Designing a Minibinder for a Clostridial Thioredoxin

The surface this binder covers on thioredoxin from Clostridia has three neighbouring parts: a loop bearing a tryptophan, an acidic stretch that leads into a short helix with nonpolar side chains, and an extended loop whose backbone can pair with a strand. A 91-residue minibinder lays its sheet across them.

Target sequence: MIAMNSETFNQHVSAGERDVLVEFWAPWCVYCRRIAPALERVAEQYEGALAIGTVNIDEEPLLAAREQIEVIPTLILYRNGKALGSIVAPESKARIEEFIRQTRGA

Starting binder: MEEIPLEKAEEILEILKEKKDFEVKLKVSKDGVYLYQVRFEDSDGEINYFRIALFNDGTVRVIRPAFASEEAKKMAKKLKKYAKEALKKVQ

Backbone model:
Amino acid sequence: MIAMNSETFNQHVSAGERDVLVEFWAPWCVYCRRIAPALERVAEQYEGALAIGTVNIDEEPLLAAREQIEVIPTLILYRNGKALGSIVAPESKARIEEFIRQTRGA
Amino acid sequence: MEEIPLEKAEEILEILKEKKDFEVKLKVSKDGVYLYQVRFEDSDGEINYFRIALFNDGTVRVIRPAFASEEAKKMAKKLKKYAKEALKKVQ
Repeated sequence: MIAMNSETFNQHVSAGERDVLVEFWAPWCVYCRRIAPALERVAEQYEGALAIGTVNIDEEPLLAAREQIEVIPTLILYRNGKALGSIVAPESKARIEEFIRQTRGA
Repeated sequence: MEEIPLEKAEEILEILKEKKDFEVKLKVSKDGVYLYQVRFEDSDGEINYFRIALFNDGTVRVIRPAFASEEAKKMAKKLKKYAKEALKKVQ
């Protein structure tokens, strides 16, 4: 998984060729910490097929505002610089996988 | 349009502290955004954390965790209102 700042977010999301899943999170968010192992397993499963990154909203408040984040954790799937869909606080690896498949149209 | 100086952000902090419904601290992010770190204890004793982000253009945003109680969700809305009101008072 890629810890993103504004520059690396733009490189992968805006200029990148493949789909990107991004989690917006913060250290003070209990559910963000609970879902981290599941997101890591998704990242391993999708290695090479889907880029997966994280944005710490305390470190990247401008980016969080630009992407209109008001609740964390929020996961957004991007294609060609556009948000295809989002999910708030998925509780499991299976929920994250389902979100990815449904949003990508697979 | 005018950037908000640190002195004004500190005045806003003192106004927010006057509400006494929550604890609040100010941090300036590396990008110069003013982050008010809020700790709120609801009536059931549950601790809730929020961020109020104040941007140099006067924009105010509040970020909350998912699965917040209804009381905590209402506090998030109040925080946005309080911060906007405080901003008007210091300008």

Every structure here is predicted, and every verdict on binding is computed from those structures rather than measured. Each candidate is made from the current lead and compared with it, beginning with the starting binder. Edits carry forward only when a candidate becomes the lead.

1. What happens with S29A, P65A and F67G, given that these binder residues touch target P61, target W28, and target Y31 and A89, respectively? The edits are predicted to be tolerated, and the lead is unchanged. Binder A29 and G67 make no steady contact, while binder A65 meets target C29. Binder A66 now reaches target Y31, which may help make up for the missing ring.

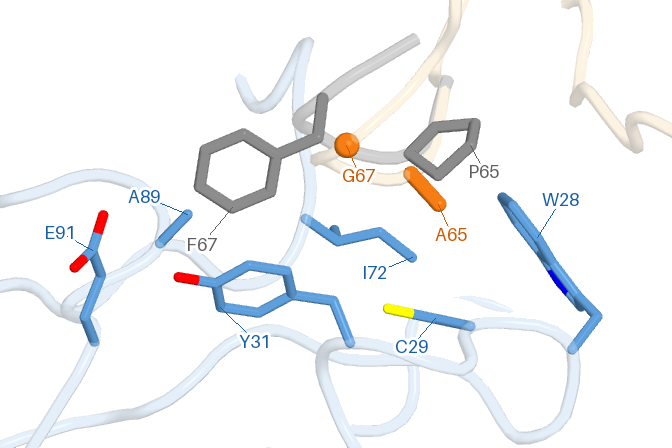
P65A and F67G near target W28, C29, Y31 and A89, with old side chains in gray, new ones in orange and target residues in blue. Only one of the repeated predictions is pictured each time, with dashes for its possible hydrogen bonds; the description keeps to bonds found in a majority of the models.

2. Binder D31 touches target L62, and binder R61 and P65 touch target A65 and W28. Binder R51 also lies against that tryptophan and forms a salt bridge with target D58. How do D31M, R51I, R61N and P65Q fare? This candidate scores below the current lead. Binder N61 and Q65 gain hydrogen bonds to the target backbone, but I51 keeps only the tryptophan contact. The lost salt bridge is one plausible cost.

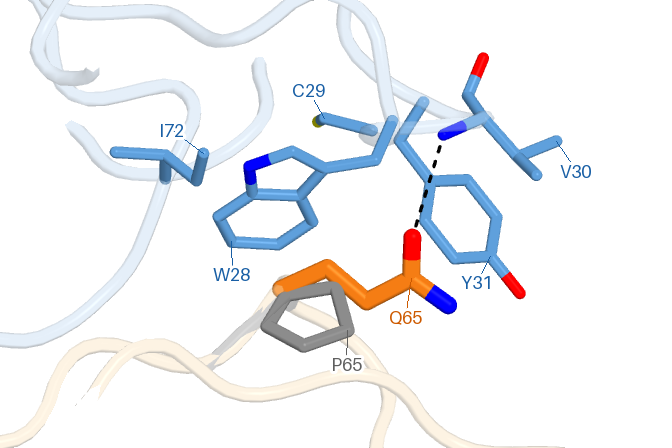
P65Q beside target W28, C29 and V30.

3. Binder R64 rests on target V71 and pairs its backbone with target E70 and I72. Binder A66 also pairs with target I72, while binder V62 grazes target E70. What follows from V62E, R64Y and A66Y? The predicted effect is strongly negative. The backbone bonds survive and binder Y66 reaches target V71, V88 and A89, but binder I63 loses its packing against target E70 and I72. Bulk at position 66 may unseat the adjoining strand.

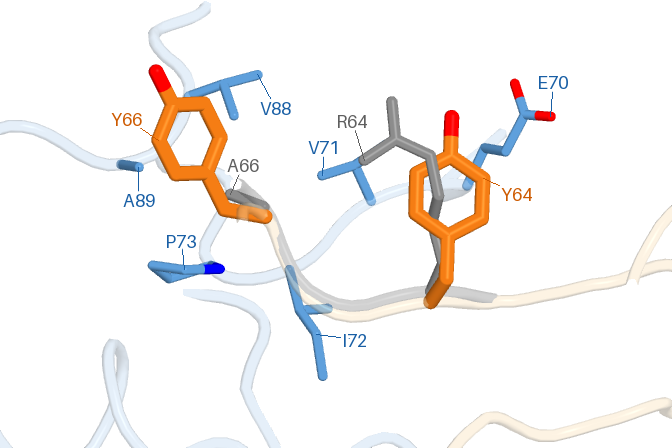
A66Y and R64Y with target E70, V71, I72, V88 and A89.

4. Where do S29A, L35I and K74E take us, when binder S29 touches target P61, binder L35 touches target D58, and binder K74 has no steady partner? They are predicted to be damaging. Binder A29 lets go of target P61, and binder I35 turns from target D58 to that proline. S29A was tolerated in other company, so suspicion leans toward the other two edits.

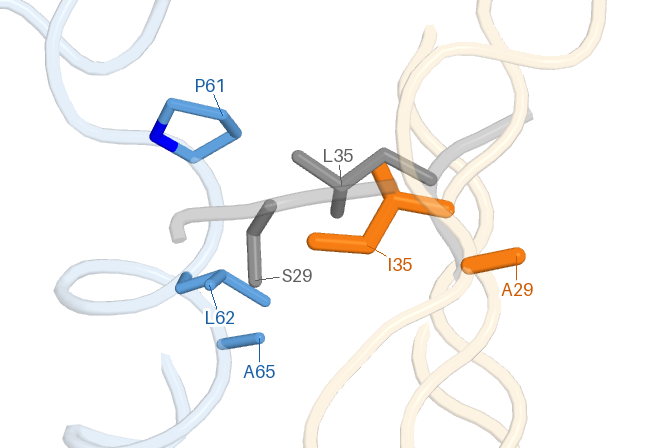
L35I and S29A near target P61, L62 and A65, with the old binder overlaid on the new pose.

5. Binder A53 makes no steady contact, binder R64 lies on target V71, and binder P65 lies on target W28. What do you expect of A53L, R64Y and P65S? The candidate scores above the starting binder and becomes the current lead, carrying all three edits forward. Binder L53 reaches target P61, binder Y64 keeps the arginine's contacts, and binder S65 only brushes the target. Leucine may fill a nonpolar gap, and serine may relax the end of the strand, though neither is tested alone. R64Y now looks a less likely culprit in candidate 3.

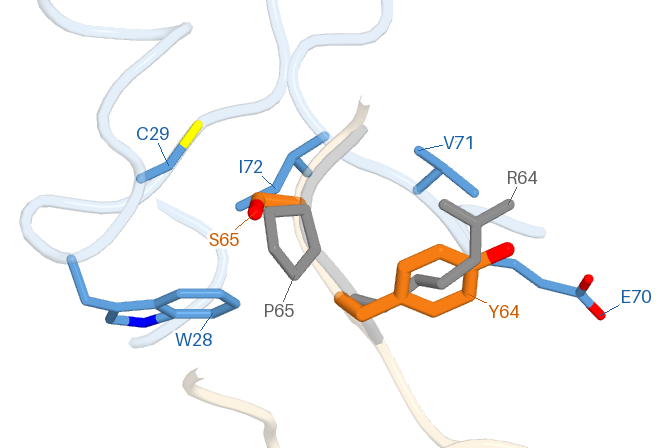
R64Y and P65S beside target W28, C29, E70, V71 and I72.

6. Binder R51 bridges to target D58, binder F55 covers target P61, L62 and A65, and binder A66 bonds through its backbone. What comes of R51N, F55V and A66I? The predicted effect is negative. Binder I66 spreads over target Y31, V71, P73, V88 and A89, but binder V55 hardly reaches the helix, and binder N51 swaps the salt bridge for a neutral hydrogen bond. The added packing either fails to repay those losses or is itself a burden.

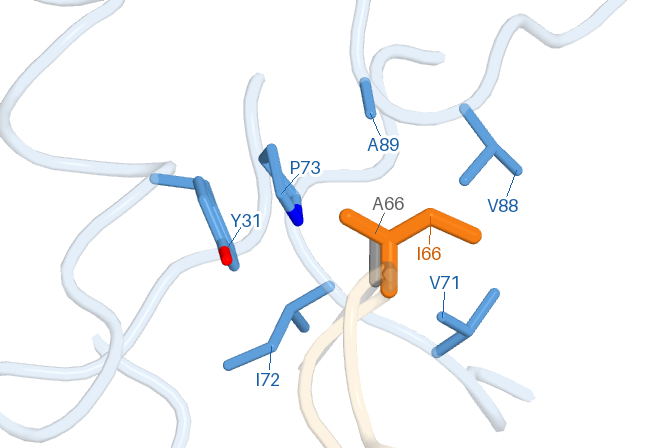
A66I among target Y31, V71, P73, V88 and A89.

7. Binder I63 sits against target I57, E70 and I72, binder S65 makes only glancing contacts, and binder F67 meets target Y31 and A89. How will I63T, S65A and F67Y compare? They score below the current lead. Binder Y67 adds a hydrogen bond to the backbone of target A89 and binder A65 meets target C29, but binder T63 loses target I72. A smaller, more polar side chain probably suits the target's two isoleucines less well.

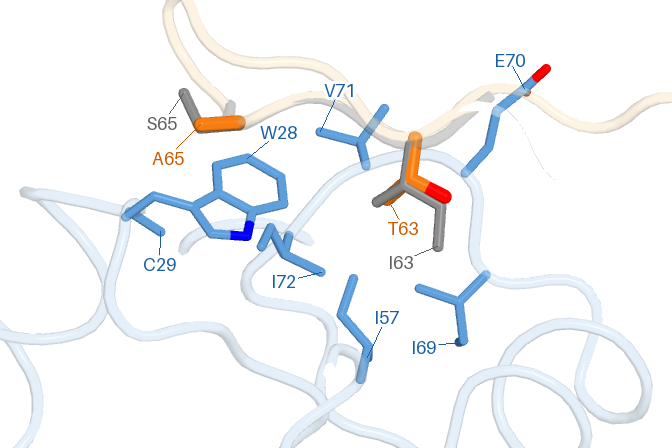
I63T and S65A with target C29, I57, E70 and I72.

8. What about D31V, V62K and Y64M, where binder D31 touches target L62 near the like-charged E60, binder V62 grazes target E70, and binder Y64 covers target V71? The candidate scores level with the current lead, which stays. Binder V31 makes no steady contact, and K62 remains marginal. Binder M64 gives up target V71 while retaining the backbone bonds, suggesting that the ring is dispensable here.

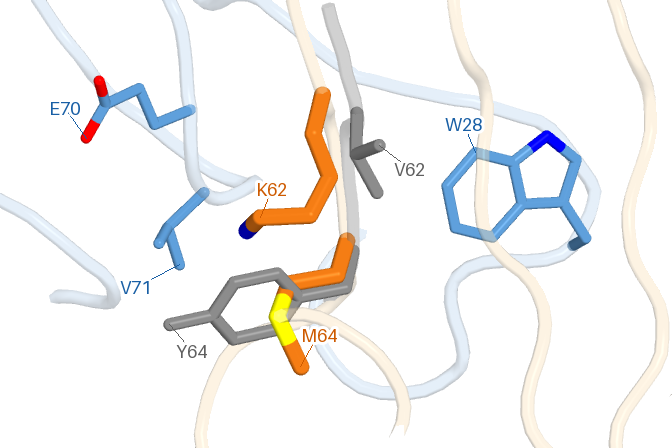
Y64M and V62K near target E70 and V71.

9. Now take R51Y, R61Y, V62N and Y64K, at positions that touch, in turn, target W28 and D58, target A65, target E70 faintly, and target V71. Which way does the prediction move? The set is predicted to be severely damaging. Yet binder Y51 hydrogen-bonds to target W28 and D58, and binder Y61 extends to target I69 and E70, while binder K64 loses target V71. The missing charge at position 51 may matter, but the contacts do not explain so large a fall.

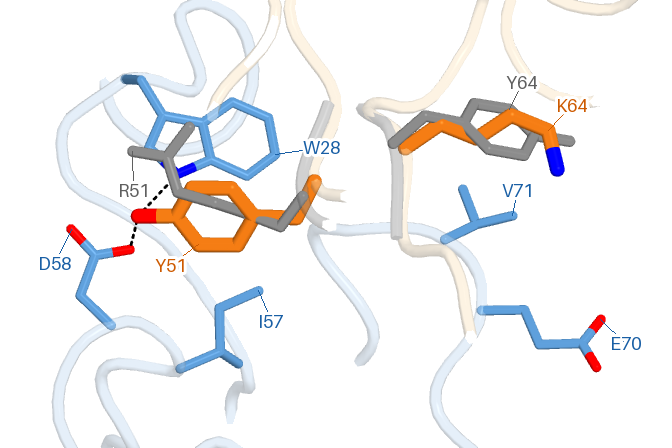
Y64K and R51Y with target W28, I57, D58 and V71.

10. Binder D31, V33 and F55 all touch target L62, the latter two also touch target P61, and binder Y64 rests on target V71. How does the interface respond to D31V, V33F, F55W and Y64L? This candidate scores below the current lead. Binder F33 keeps its partners, but binder W55 holds only target A65, and V31 and L64 shed their packing. Similar losses at 31 and 64 were tolerated in candidate 8, so the larger rings may fit poorly against the helix.

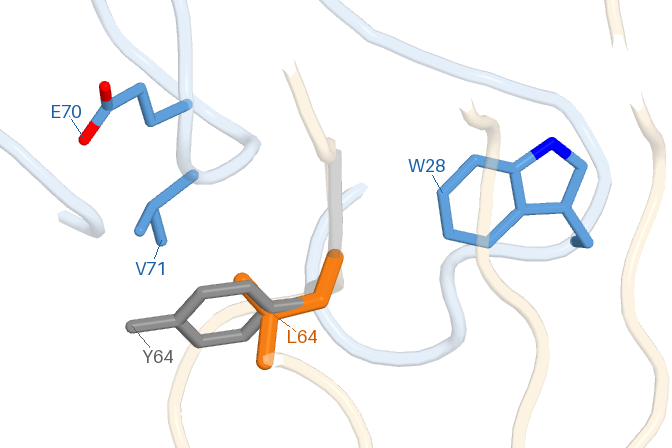
Y64L beside target E70 and V71.

11. Binder S29 touches target P61, binder Y49 touches target W28, binder Y64 touches target V71, and binder F67 spans target Y31 and A89. What do S29L, Y49M, Y64D and F67W do? They are predicted to be tolerated, without displacing the current lead. Binder L29 and M49 keep their partners, and W67 keeps target Y31. Even aspartate at 64 preserves the backbone pairing, which appears to depend little on that side chain.

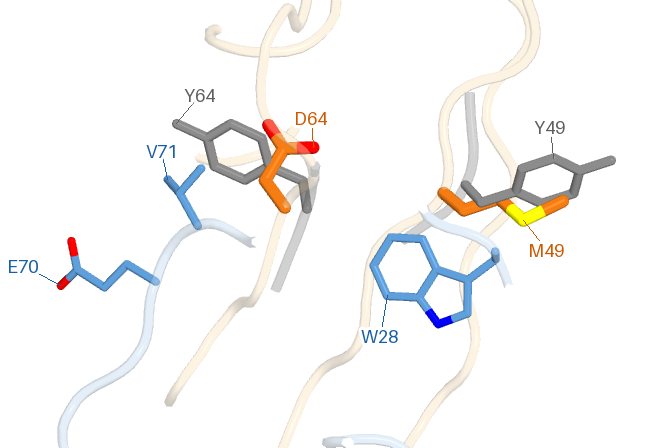
Y64D and Y49M near target W28, E70 and V71.

12. Suppose Y64R and P65S-reversing S65P restore two starting residues, alongside L13A. Binder Y64 lies on target V71, binder S65 skims the surface, and binder L13 has no steady contact, so what results? The predicted effect is negative. Binder R64 keeps the tyrosine's contacts, and binder P65 returns to target W28. No lost contact explains this: proline may constrain the strand, or A13 may support the binder's own fold less well.

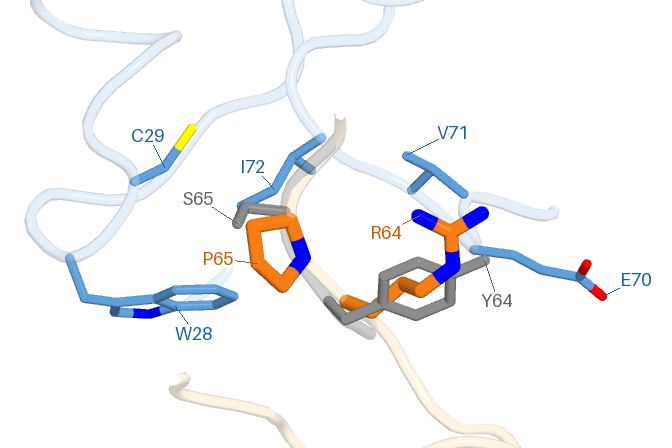
Y64R and S65P with target W28, C29, V71 and I72.

13. How do R51P, I63M and Y64W turn out, replacing the binder residues that meet target W28 and D58, target I57, E70 and I72, and target V71, respectively? The candidate scores far below the current lead. Binder P51 has no salt bridge, and binder M63 leaves both isoleucines and picks up target A64, while W64 preserves its contacts. Proline also lacks the backbone hydrogen used in sheet pairing, so it may disturb the binder's strand.

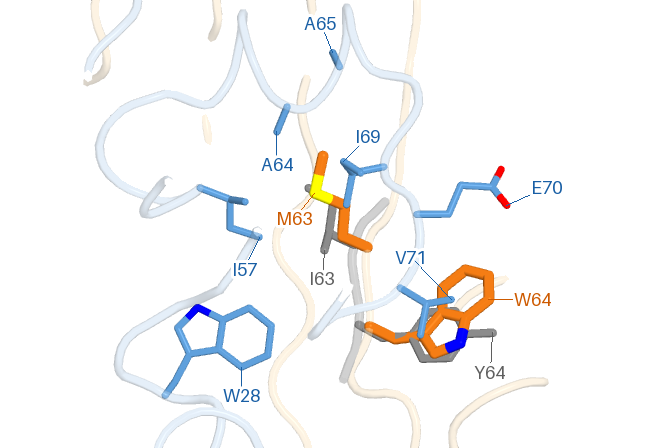
I63M and Y64W among target I57, A64, E70 and V71.

14. Binder R51 pairs with target D58, binder F55 covers the target helix, binder V62 skims target E70, and binder A66 bonds to target I72. What is your guess for R51H, F55Y, V62T and A66R? The predicted effect is strongly negative. Binder H51 and Y55 both gain hydrogen bonds, and R66 reaches target V71, V88 and A89. However, the salt bridge is gone, and binder Y49 and L53 lose target W28 and P61. Again, added bulk at 66 may shift how the sheet sits.

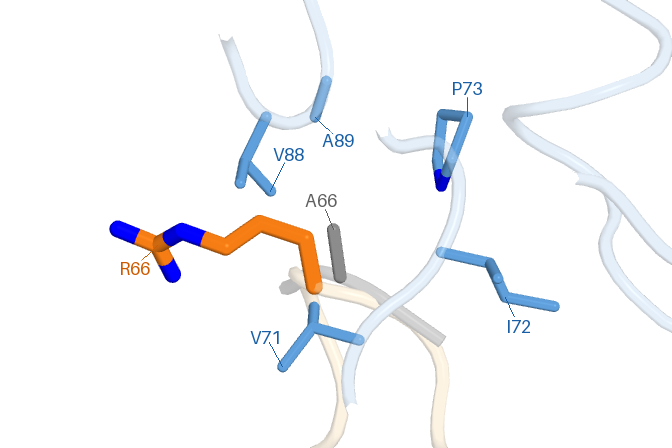
A66R beside target V71, P73, V88 and A89.

15. Binder K27, V28 and L54 make no steady target contact, while binder V33 touches target P61 and L62. What happens with K27R, V28K, V33A and L54V? The combination is predicted to be advantageous, and all four edits pass into the new lead. Binder A33 keeps both partners, and the other three still have none. Elsewhere, binder M1 meets target A65, binder K30 forms a salt bridge with target E59, and binder D31 settles against target E60. Alanine may let the helix sit closer, but the credit cannot be divided among the edits.

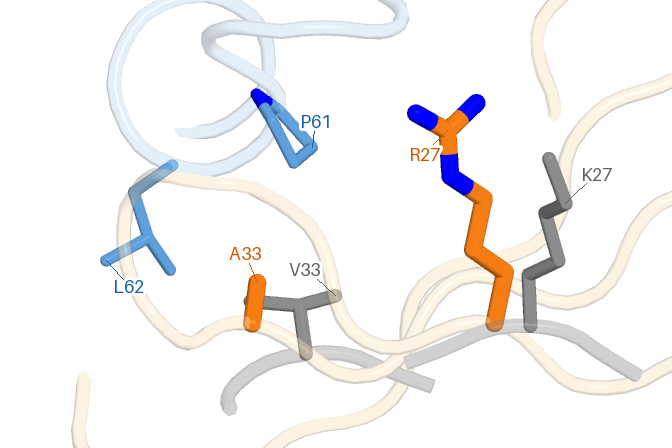
V33A and K27R with target P61 and L62.

16. In this lead, binder R51 touches target W28 and I57 and bridges to D58, binder S65 skims the surface, and binder K80 grazes target E70. Where do R51E, S65A and K80S land? They score below the current lead. Binder A65 remains marginal and S80 has no steady partner. Binder E51 hydrogen-bonds to target W28 but puts a negative charge beside target D58. Repulsion is a likely cost, even though binder R27 now bridges to that aspartate.

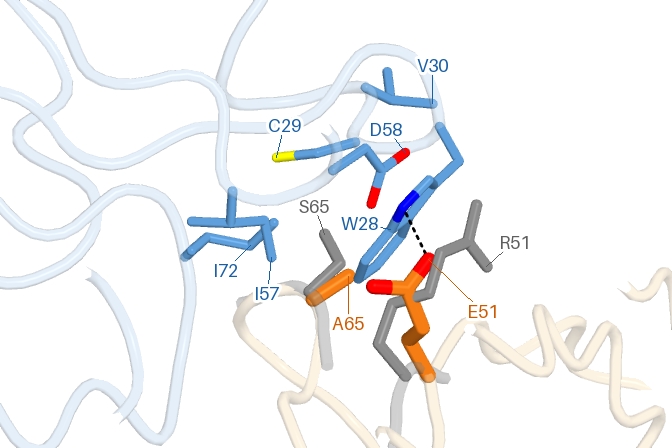
R51E and S65A near target W28, I57, D58 and I72.

17. What should we expect from L35A, R61K, Y64R and F67G, whose old side chains rest, in order, on target D58, target A65, target V71, and target Y31 and A89? These edits are predicted to be damaging. Binder R64 keeps its contacts, but A35 loses its partner, G67 scarcely reaches the target, and K61 drops a hydrogen bond to the backbone of target A65. F67G was tolerated earlier, so positions 35 and 61 seem likelier sources of the loss.

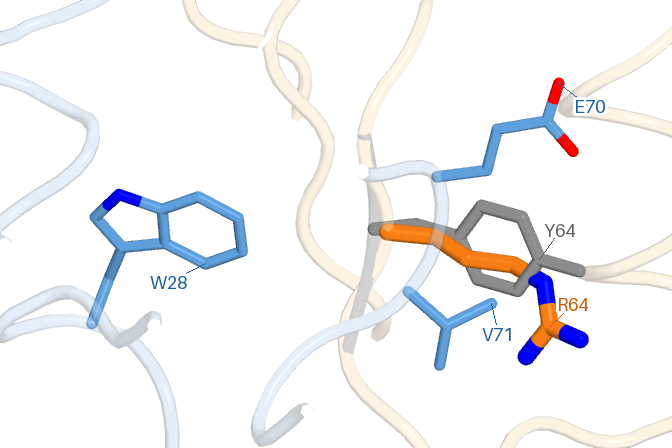
Y64R beside target E70 and V71.

18. Binder K30 bridges to target E59, binder L53 touches target P61, and binder F67 spans target Y31 and A89. How do K30A, L53I and F67K fare? The predicted effect is neutral, and the current lead stands. Binder I53 keeps target P61 and binder K67 keeps target Y31, while A30 forfeits the salt bridge. That bridge therefore seems unlikely to be the main reason for the gain in candidate 15.

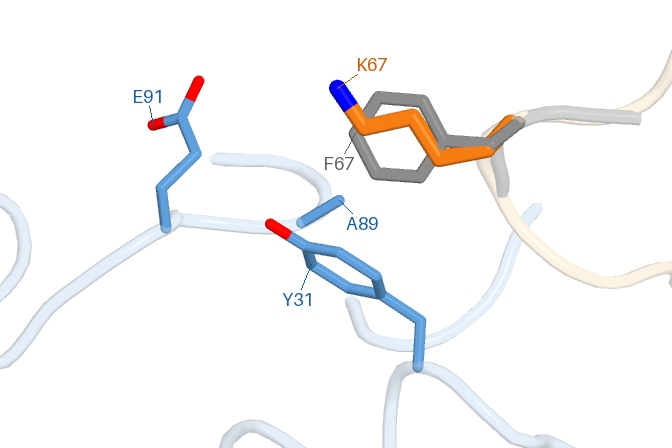
F67K with target Y31, A89 and E91.

19. Binder R51 engages target W28, I57 and D58, binder A66 bonds to target I72, and binder F67 meets target Y31 and A89. What do R51A, A66E and F67W bring? The candidate scores far below the current lead. Binder W67 keeps both partners and E66 reaches target V71, V88 and A89, but A51 only brushes target W28. Losing the arginine and enlarging position 66 are both plausible causes, and they cannot be separated here.

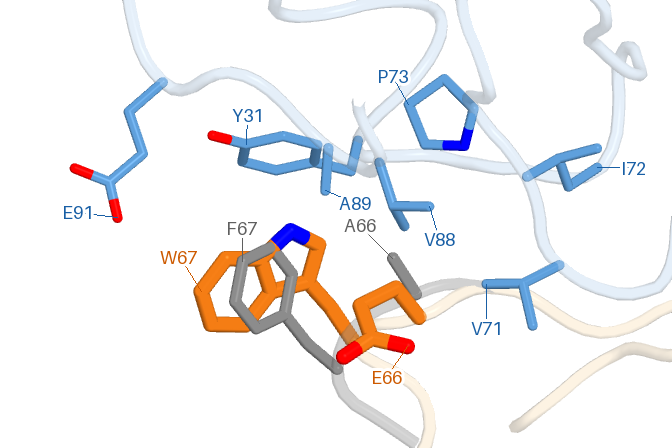
A66E and F67W among target Y31, V71, V88 and A89.

The best design overall is candidate 15, which scores above the starting binder and has a confidently predicted interface. It carries K27R, V28K, V33A, A53L, L54V, R64Y and P65S.

Final binder: MEEIPLEKAEEILEILKEKKDFEVKLRKSKDGAYLYQVRFEDSDGEINYFRILVFNDGTVRVIYSAFASEEAKKMAKKLKKYAKEALKKVQ

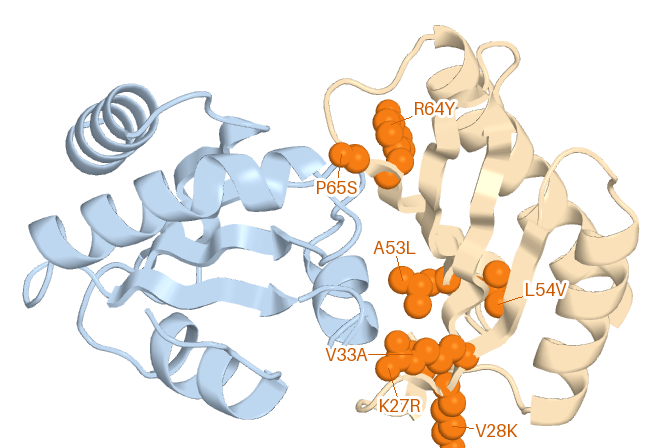
The whole final complex, with the target in pale blue, the binder in pale orange and side chains that differ from the start as orange spheres.

So what does this target want from a binder? Because the edits always come in groups, the answer is an inference from recurring patterns. The predictions favor a strand whose backbone, at binder positions 64 and 66, pairs with target E70 and I72, supported by isoleucine at 63 against target I57 and I72. They favor arginine at binder 51, long enough to lie along target W28 and charged to pair with target D58. They also favor alanine at binder 66. Every candidate that replaces any of these three side chains scores below its lead.

Against the target helix at P61, L62 and A65, the predictions favor a small residue at binder 33, leucine or isoleucine at 53, and phenylalanine at 55, with binder L35 and R61 retained nearby. Serine is the best-supported choice at binder 65, while the side chains at binder 29, 30, 31, 64 and 67 allow more variety. The changes to avoid are bulk at binder 66, a neutral or acidic residue at 51, and larger rings against the helix, even when the model shows them making extra contacts.